# Editing an antibody Fv against a bacterial UPF0235 protein

The target, UPF0235 protein E6K71_10640: MRLKLRVTPKSRADEIVGMREDGALHVRVSAAPESGKANDAVIRLLRQVLGLPGSAVRLKAGASSRDKWVELDGIDAAELTRRLGTDRT

The starting Fv: VH: QVQLQQPGAELVKPGASVRLSCKASGYTFEDYAIYWVRQRPGQGLQSIGGIYLELDLKNFNERFKTKATLTVDKSSSIAYLQLNSLTSEDSAVYYCTRTGNPSPDSRDYYWGQGTLVTVSA VL: DIQMTQTTSSLSASLGDRVTISCRASQDIDDELNWYQQKPDGTVKLLIYYANNLQSGVSSRFSGSGSGTDYSLTIKNLEQEDIATYFCQQLYQTSSTFGGGTKLEIK

Structure prediction before any mutation:
Amino acid sequence: MRLKLRVTPKSRADEIVGMREDGALHVRVSAAPESGKANDAVIRLLRQVLGLPGSAVRLKAGASSRDKWVELDGIDAAELTRRLGTDRT
Amino acid sequence: QVQLQQPGAELVKPGASVRLSCKASGYTFEDYAIYWVRQRPGQGLQSIGGIYLELDLKNFNERFKTKATLTVDKSSSIAYLQLNSLTSEDSAVYYCTRTGNPSPDSRDYYWGQGTLVTVSA
Amino acid sequence: DIQMTQTTSSLSASLGDRVTISCRASQDIDDELNWYQQKPDGTVKLLIYYANNLQSGVSSRFSGSGSGTDYSLTIKNLEQEDIATYFCQQLYQTSSTFGGGTKLEIK
């Protein structure tokens, strides 16, 4: 499935903030944006929070943008929502 | 052409409930979020909450968790906002908005024309 | 919640003027700010997203600026069609908040 992201780099911590009113999941990472470090941190955070293997989270668009799309394997919308709600409480 | 069609006005009595509709057309309904905002007379805008159809997820502003119920009819492309236990403080214009984007390179925000809800004895 | 303050509630200007409308956040919102125009008939249109990006189809007479807690909308060469209320919205938090609005009138 596809997940829309809004990414804030150079934050105090790596965290999932929540769903924005524009329909993107807001994610903060401490990594700087250069050299793909923020992208790697985002992928790592999503793997940890969603309990997915490394190959199950792939960046599909927005490599050089704060607005990104990732593709998630092995999870549907209902399961994604349940796991995100648990980690954001 | 993206359109969010809302009825123009609703007149209701205190203590009643009302269900406001927002009929979407001109796009794939399930690809975007629908969010609701109210504007009381002479005041600013307040976010009520939204339905993120791609994720089957609802989110409410804390102030509206018991006041409002959000639902959709996917087959008819209609979003609904139900308001409960109405008082005169609920008299406002209620807007639905389609928020979000289909890709990182676009921003597509659309607002309905709003429904004027008047709560009067 | 992050409070958004538009200190000026009403502004009068002449055709052709350059006007600036201010918006202040109670904390740093990292440019996560939209500007909207609400016409007298209630129609709302997005003008500026992410503090300084002009929305497609919006006149280049509009521009956004600012960072951190202080943001501004500028309208150059004021036209009759610019009579409206302008409000900002922060999207930094999951529950967004709006400024109180600035009503623009033509003398």

The site centred on target residues M19 to G23, including the acidic pair E21 and D22. Around them lay strands bearing K4, R6, R28, D67 and W69, a loop with R66, and a helix with L80 and T81.

Binder residues are marked HC (heavy chain) or LC (light chain) and numbered sequentially along each chain; unmarked residues are the target's. None of these binders was made or assayed, so all structures and binding effects are predictions. Each round edited the reference, the best design so far, and edits were carried forward only where a new reference is named.

## Round 1: HC L55R/P104L

HC L55, in CDR-H2, lay against M19 and L80, and HC P104, in CDR-H3, against A61 and D67. The variant was predicted to bind far less tightly than the reference. No reliable pose emerged. A charge in a nonpolar patch or the loss of proline's rigidity could have been responsible.

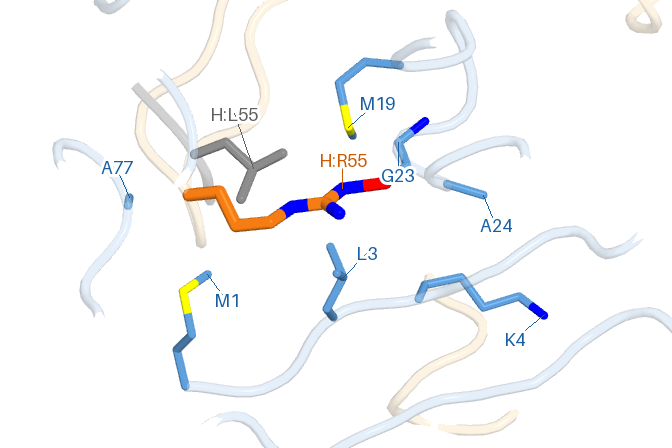
HC L55R near target M19, G23 and A77, with the old side chain gray, the new one orange and target residues blue. In every panel, a dashed line is a polar contact in that particular model; a bond that most other predictions lack is treated as absent in the text.

## Round 2: LC L91S

LC L91, in CDR-L3, hydrogen-bonded to R20 through its backbone. With serine there, recognition was expected to continue essentially unaltered. The bond survived, which probably explains the tolerance: it did not involve the side chain.

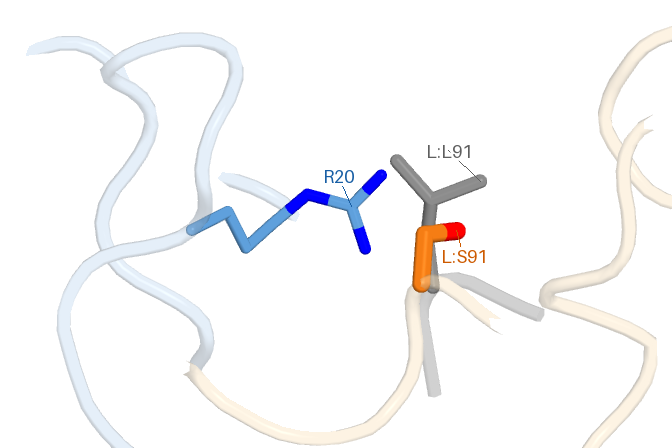
LC L91S beside target R20.

## Round 3: HC Y52I

HC Y52, in CDR-H2, rested on M19, E21 and G23. This edit was predicted to be highly beneficial, and the variant became the reference. Isoleucine kept E21 and G23 but left M19 in this model, while HC L57 left T81. The contacts alone did not explain the gain; perhaps a compact hydrophobic group fitted this turn better than a broad ring.

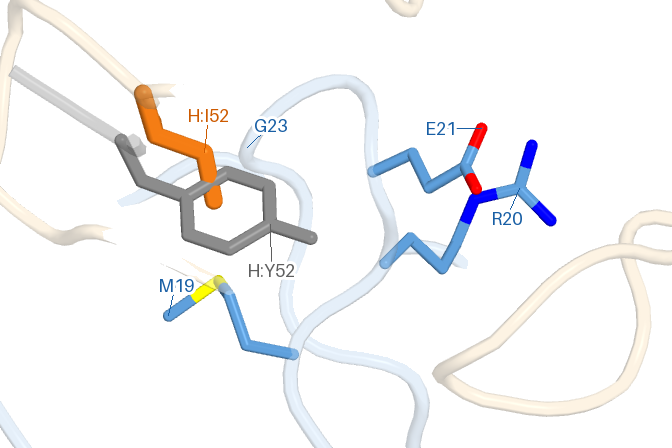
HC Y52I with target M19, E21 and G23.

## Round 4: HC L55W/Y109K

HC L55 touched M19, and HC Y109, in CDR-H3, grazed D22. Checked in silico, the pair looked like a downgrade. Tryptophan reached L3, M19 and L80 and hydrogen-bonded to the G23 backbone, while lysine only brushed E21. Extra contacts were not enough: the indole may have been too bulky, or lysine a poor substitute for the ring.

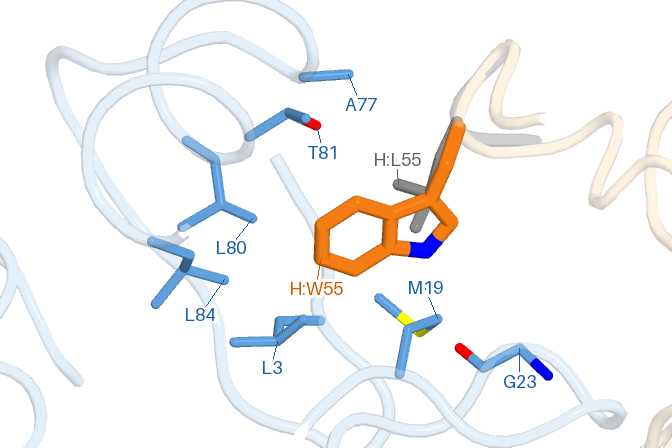
HC L55W among target L3, M19, G23 and L80.

## Round 5: HC S106I

HC S106, in CDR-H3, had no consistent contact with the target. The edit was predicted to preserve affinity. Isoleucine scarcely reached D67, so it probably buried too little surface to matter.

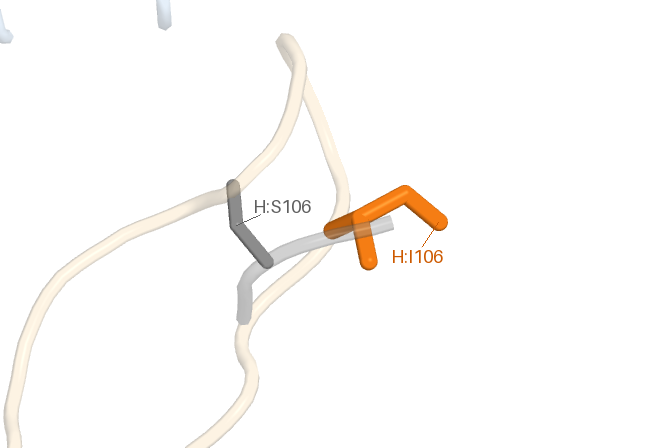
HC S106I, with the old binder overlaid on the new pose and no target residue near enough to draw.

## Round 6: HC L55I/LC S96I

HC L55 touched M19, while LC S96, in CDR-L3, hydrogen-bonded to E21 through both backbone and hydroxyl. The variant was predicted to bind much less tightly than the reference. HC I55 met A77 instead of M19, and LC I96 merely leaned on E21. Depriving a carboxylate of its hydrogen-bond partners is usually costly, though the shift at HC 55 may also have contributed.

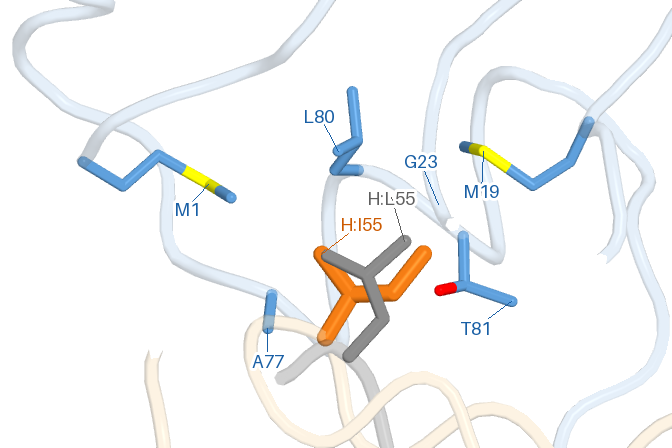
HC L55I near target M19, A77 and L80.

## Round 7: HC T99R/N101H

In CDR-H3, HC T99 lay against D22 and HC N101 skimmed K4. With these edits, recognition was expected to stay much the same. Arginine formed a salt bridge with E21, and histidine hydrogen-bonded to D22 and, through its backbone, to K4. The new polar bonds may only have repaid the cost of displacing water.

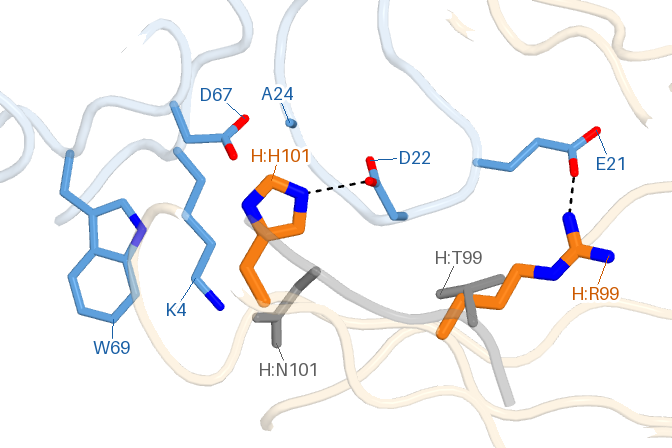
HC T99R/N101H with target K4, E21 and D22.

## Round 8: HC Y35N/LC E32Q

HC Y35, in CDR-H1, pressed on E21, and LC E32, in CDR-L1, formed salt bridges with R6 and R20. The pair was predicted to be beneficial and gave the new reference. Asparagine still touched E21, while glutamine stayed against R6 and exchanged the salt bridges for hydrogen bonds to R20 and H26. A smaller polar neighbour may have suited E21, but neither edit could be credited alone.

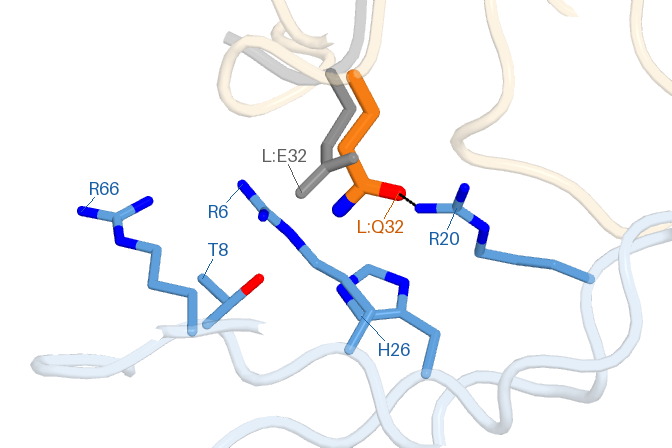
LC E32Q with target R6, R20 and H26.

## Round 9: HC N101I/P104I

The backbone of HC N101 bonded to K4, and HC P104 lay across A61, G62, D67 and W69. In silico, the pair looked like a wash. HC I101 kept the bond and packed against K4, D22 and A24; HC I104 covered A61, D67, K68 and W69. Proline thus seemed dispensable, which cast more suspicion on the arginine in round 1.

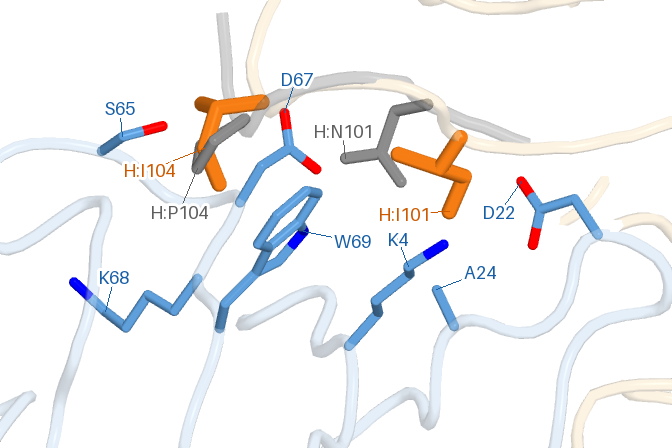
HC N101I/P104I with target K4, D22, D67 and W69.

## Round 10: LC Q32D/S95P

LC Q32 touched R6 and hydrogen-bonded to R20 and H26; LC S95, in CDR-L3, grazed E21. Together the edits were predicted to enhance affinity, and the variant became the reference. Aspartate restored a salt bridge to R20, proline remained peripheral, and HC D105 gained hydrogen bonds to S65 and D67. The shorter acid may have fitted well, or proline may have steadied its loop. Charge alone seemed insufficient, since glutamate had been given up in an earlier gain.

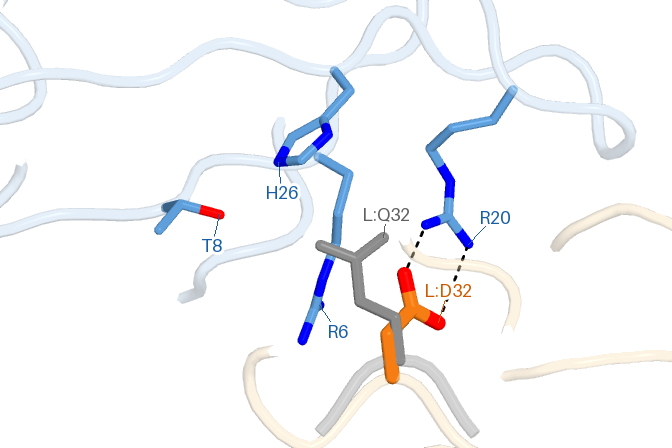
LC Q32D near target R6, R20 and H26.

## Round 11: HC A33S/P102V

HC A33, in CDR-H1, sat against D22, and HC P102, in CDR-H3, hardly reached W69. The variant was predicted to bind about as tightly as the reference. Both contacts persisted, and the added hydroxyl found no hydrogen bond to the target, so there was probably little to gain or lose.

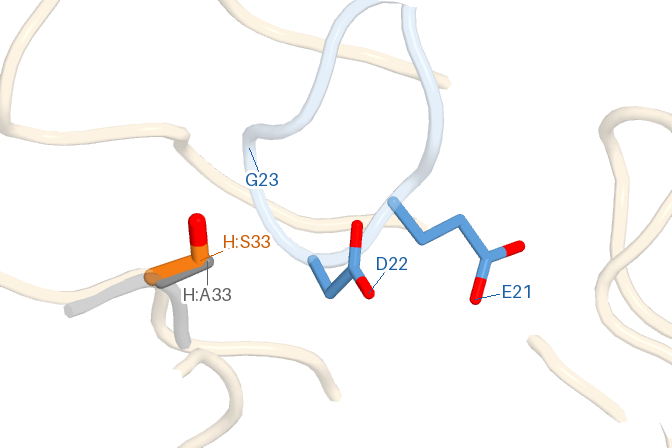
HC A33S beside target E21, D22 and G23.

## Round 12: HC N101R/LC L91I

HC N101 and LC L91 made backbone hydrogen bonds to K4 and R20, respectively. With these edits, recognition was expected to deteriorate. Isoleucine kept its bond and packed on R20, but arginine lost its bond and brought a positive charge close to K4. HC E54 also lost a salt bridge to R2. Repulsion was the likely cause, as uncharged replacements at HC 101 had been tolerated.

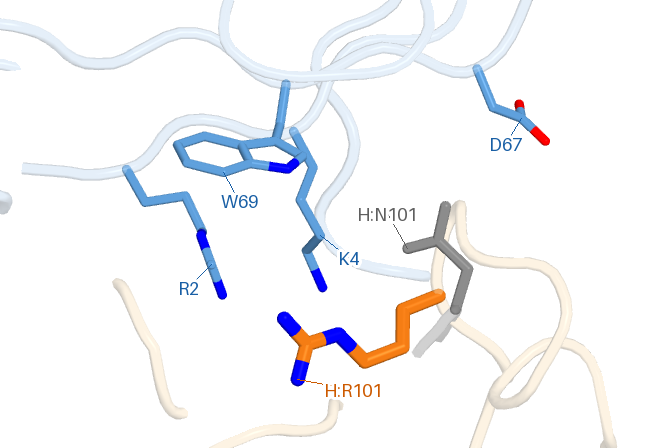
HC N101R near target R2, K4 and D67.

## Round 13: HC N101L/D105G

HC N101 bonded to K4. HC D105, in CDR-H3, hydrogen-bonded to S65 and, by its backbone, to D67, whose negative charge lay close to its own. The pair was predicted to be neutral for binding. Both backbone bonds remained, and leucine touched D22 and D67. Glycine gave up the S65 bond but removed the like-charge pairing, effects that may have cancelled.

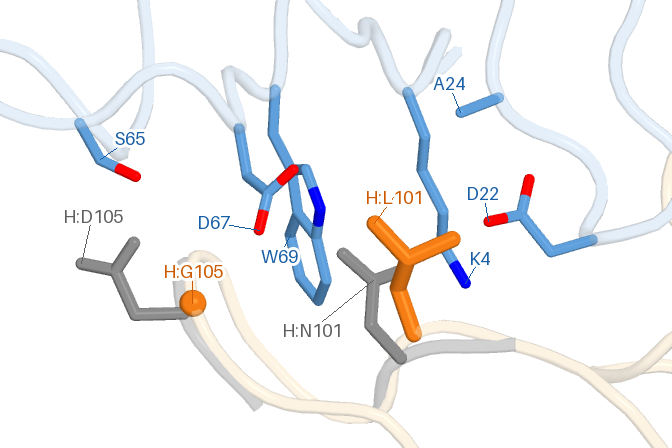
HC N101L/D105G with target K4, D22, S65 and D67.

## Round 14: HC N101M/LC D30Q

HC N101 bonded to K4, while LC D30, in CDR-L1, hydrogen-bonded to T8 and formed a salt bridge with R66. The computed result was essentially a tie. Methionine retained the backbone bond and lay along K4 and D67. Glutamine still touched T8 and hydrogen-bonded to R66, suggesting that a neutral polar partner could serve this arginine.

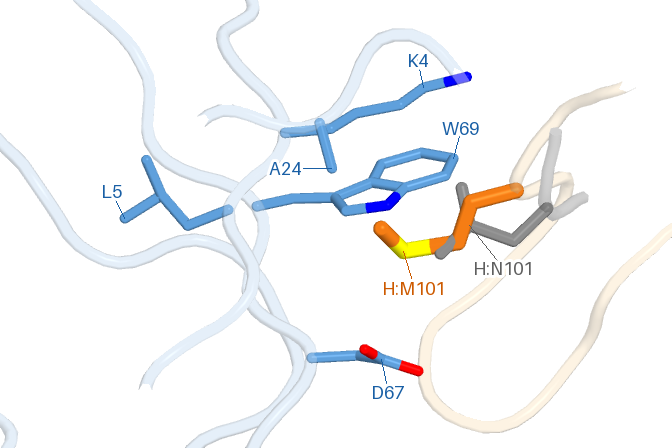
HC N101M with target K4, D67 and W69.

## Round 15: LC L91I/Y92E

LC L91 bonded to R20; its neighbour LC Y92 rested on H26 and hydrogen-bonded to H26 and R28. Compared with the reference, the pair was predicted to preserve affinity. Glutamate left H26 but formed a salt bridge with R28, apparently an even trade. Isoleucine again kept the backbone bond, further implicating the arginine in round 12.

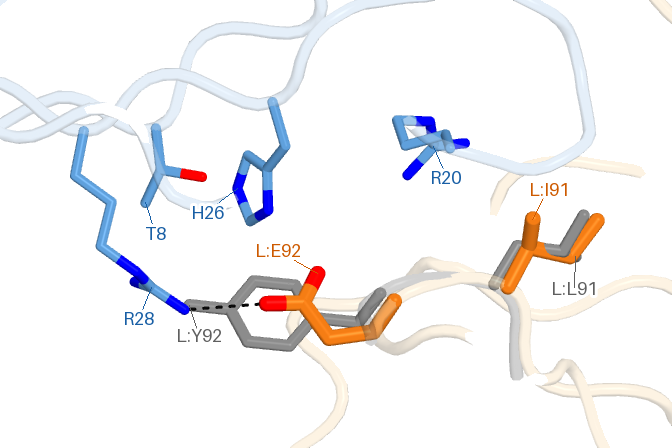
LC L91I/Y92E with target R20, H26 and R28.

## Round 16: HC I52T/D105L

HC I52 lay against M19 and G23 in the reference, and HC D105 bonded to S65 and D67. The variant was predicted to bind less tightly. Threonine kept only G23, while leucine lost the hydrogen bonds and just brushed S65. Either reduced nonpolar packing or loss of the D67 backbone bond, which glycine had retained, could account for this.

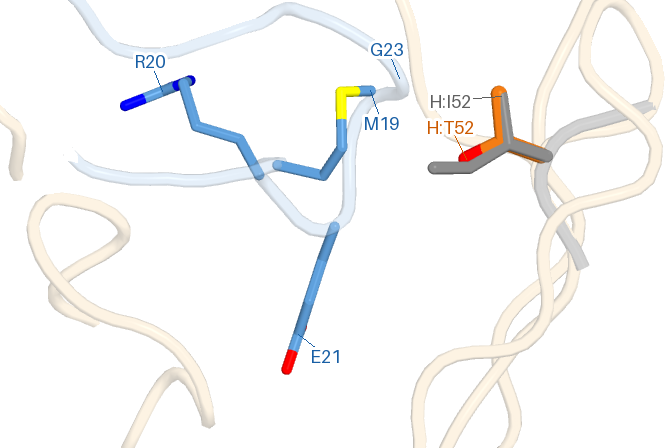
HC I52T with target M19 and G23.

## Round 17: HC Y109W/LC L91N

HC Y109 hydrogen-bonded to D22, and LC L91 to R20. With both replaced, recognition was expected to remain about the same. Tryptophan packed on D22, perhaps offsetting the lost hydroxyl bond, and asparagine maintained the backbone bond to R20.

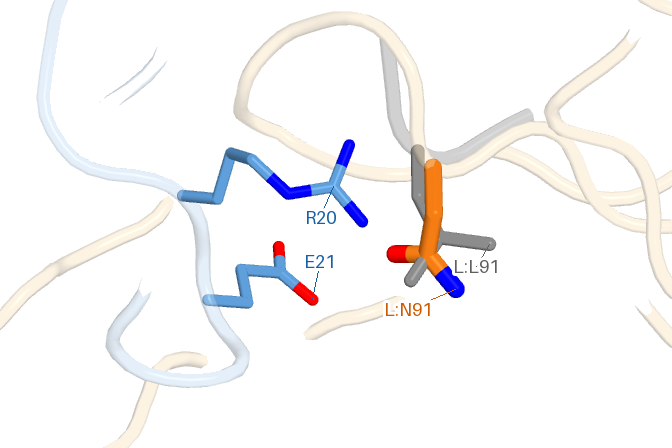
LC L91N beside target R20 and E21.

## The resulting design

The best design was the round 10 variant, carrying HC Y35N/Y52I and LC E32D/S95P relative to the start. It was predicted to bind far better than the starting Fv, with a confidently modelled interface.

Its sequence: VH: QVQLQQPGAELVKPGASVRLSCKASGYTFEDYAINWVRQRPGQGLQSIGGIILELDLKNFNERFKTKATLTVDKSSSIAYLQLNSLTSEDSAVYYCTRTGNPSPDSRDYYWGQGTLVTVSA VL: DIQMTQTTSSLSASLGDRVTISCRASQDIDDDLNWYQQKPDGTVKLLIYYANNLQSGVSSRFSGSGSGTDYSLTIKNLEQEDIATYFCQQLYQTPSTFGGGTKLEIK

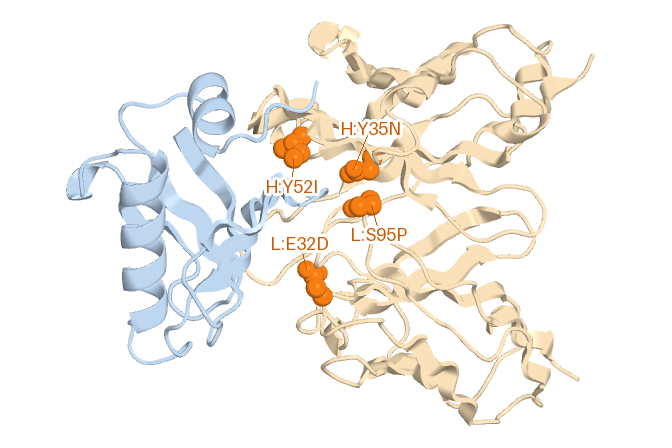
The final complex, with the target pale blue, the binder pale orange and side chains differing from the start as orange spheres.

## What this target wants

The predictions favored a compact hydrophobic side chain at HC 52, against M19 and G23; isoleucine in place of tyrosine was the only gain traced to a single edit. They also favored keeping HC L55 on M19, although its replacements were always paired with other edits.

Around E21, the preferred designs had small polar residues: LC S96 bonding to it, and HC N35 reaching its backbone in the final model. R20 was best served by LC D32, which arrived together with LC P95.

Backbone bonds from LC 91 to R20, HC 101 to K4 and HC 105 to D67 allowed some freedom of side chain. Near the edges, the models accepted an acid or amide at LC 30 facing R66, tyrosine or glutamate at LC 92 facing R28, and proline or isoleucine at HC 104 over W69.

The predictions argued against positive charge beside K4 or in the M19 patch, and against a hydrophobic replacement for LC S96, though each lesson came from paired edits. Simply adding contacts did not reliably improve predicted binding.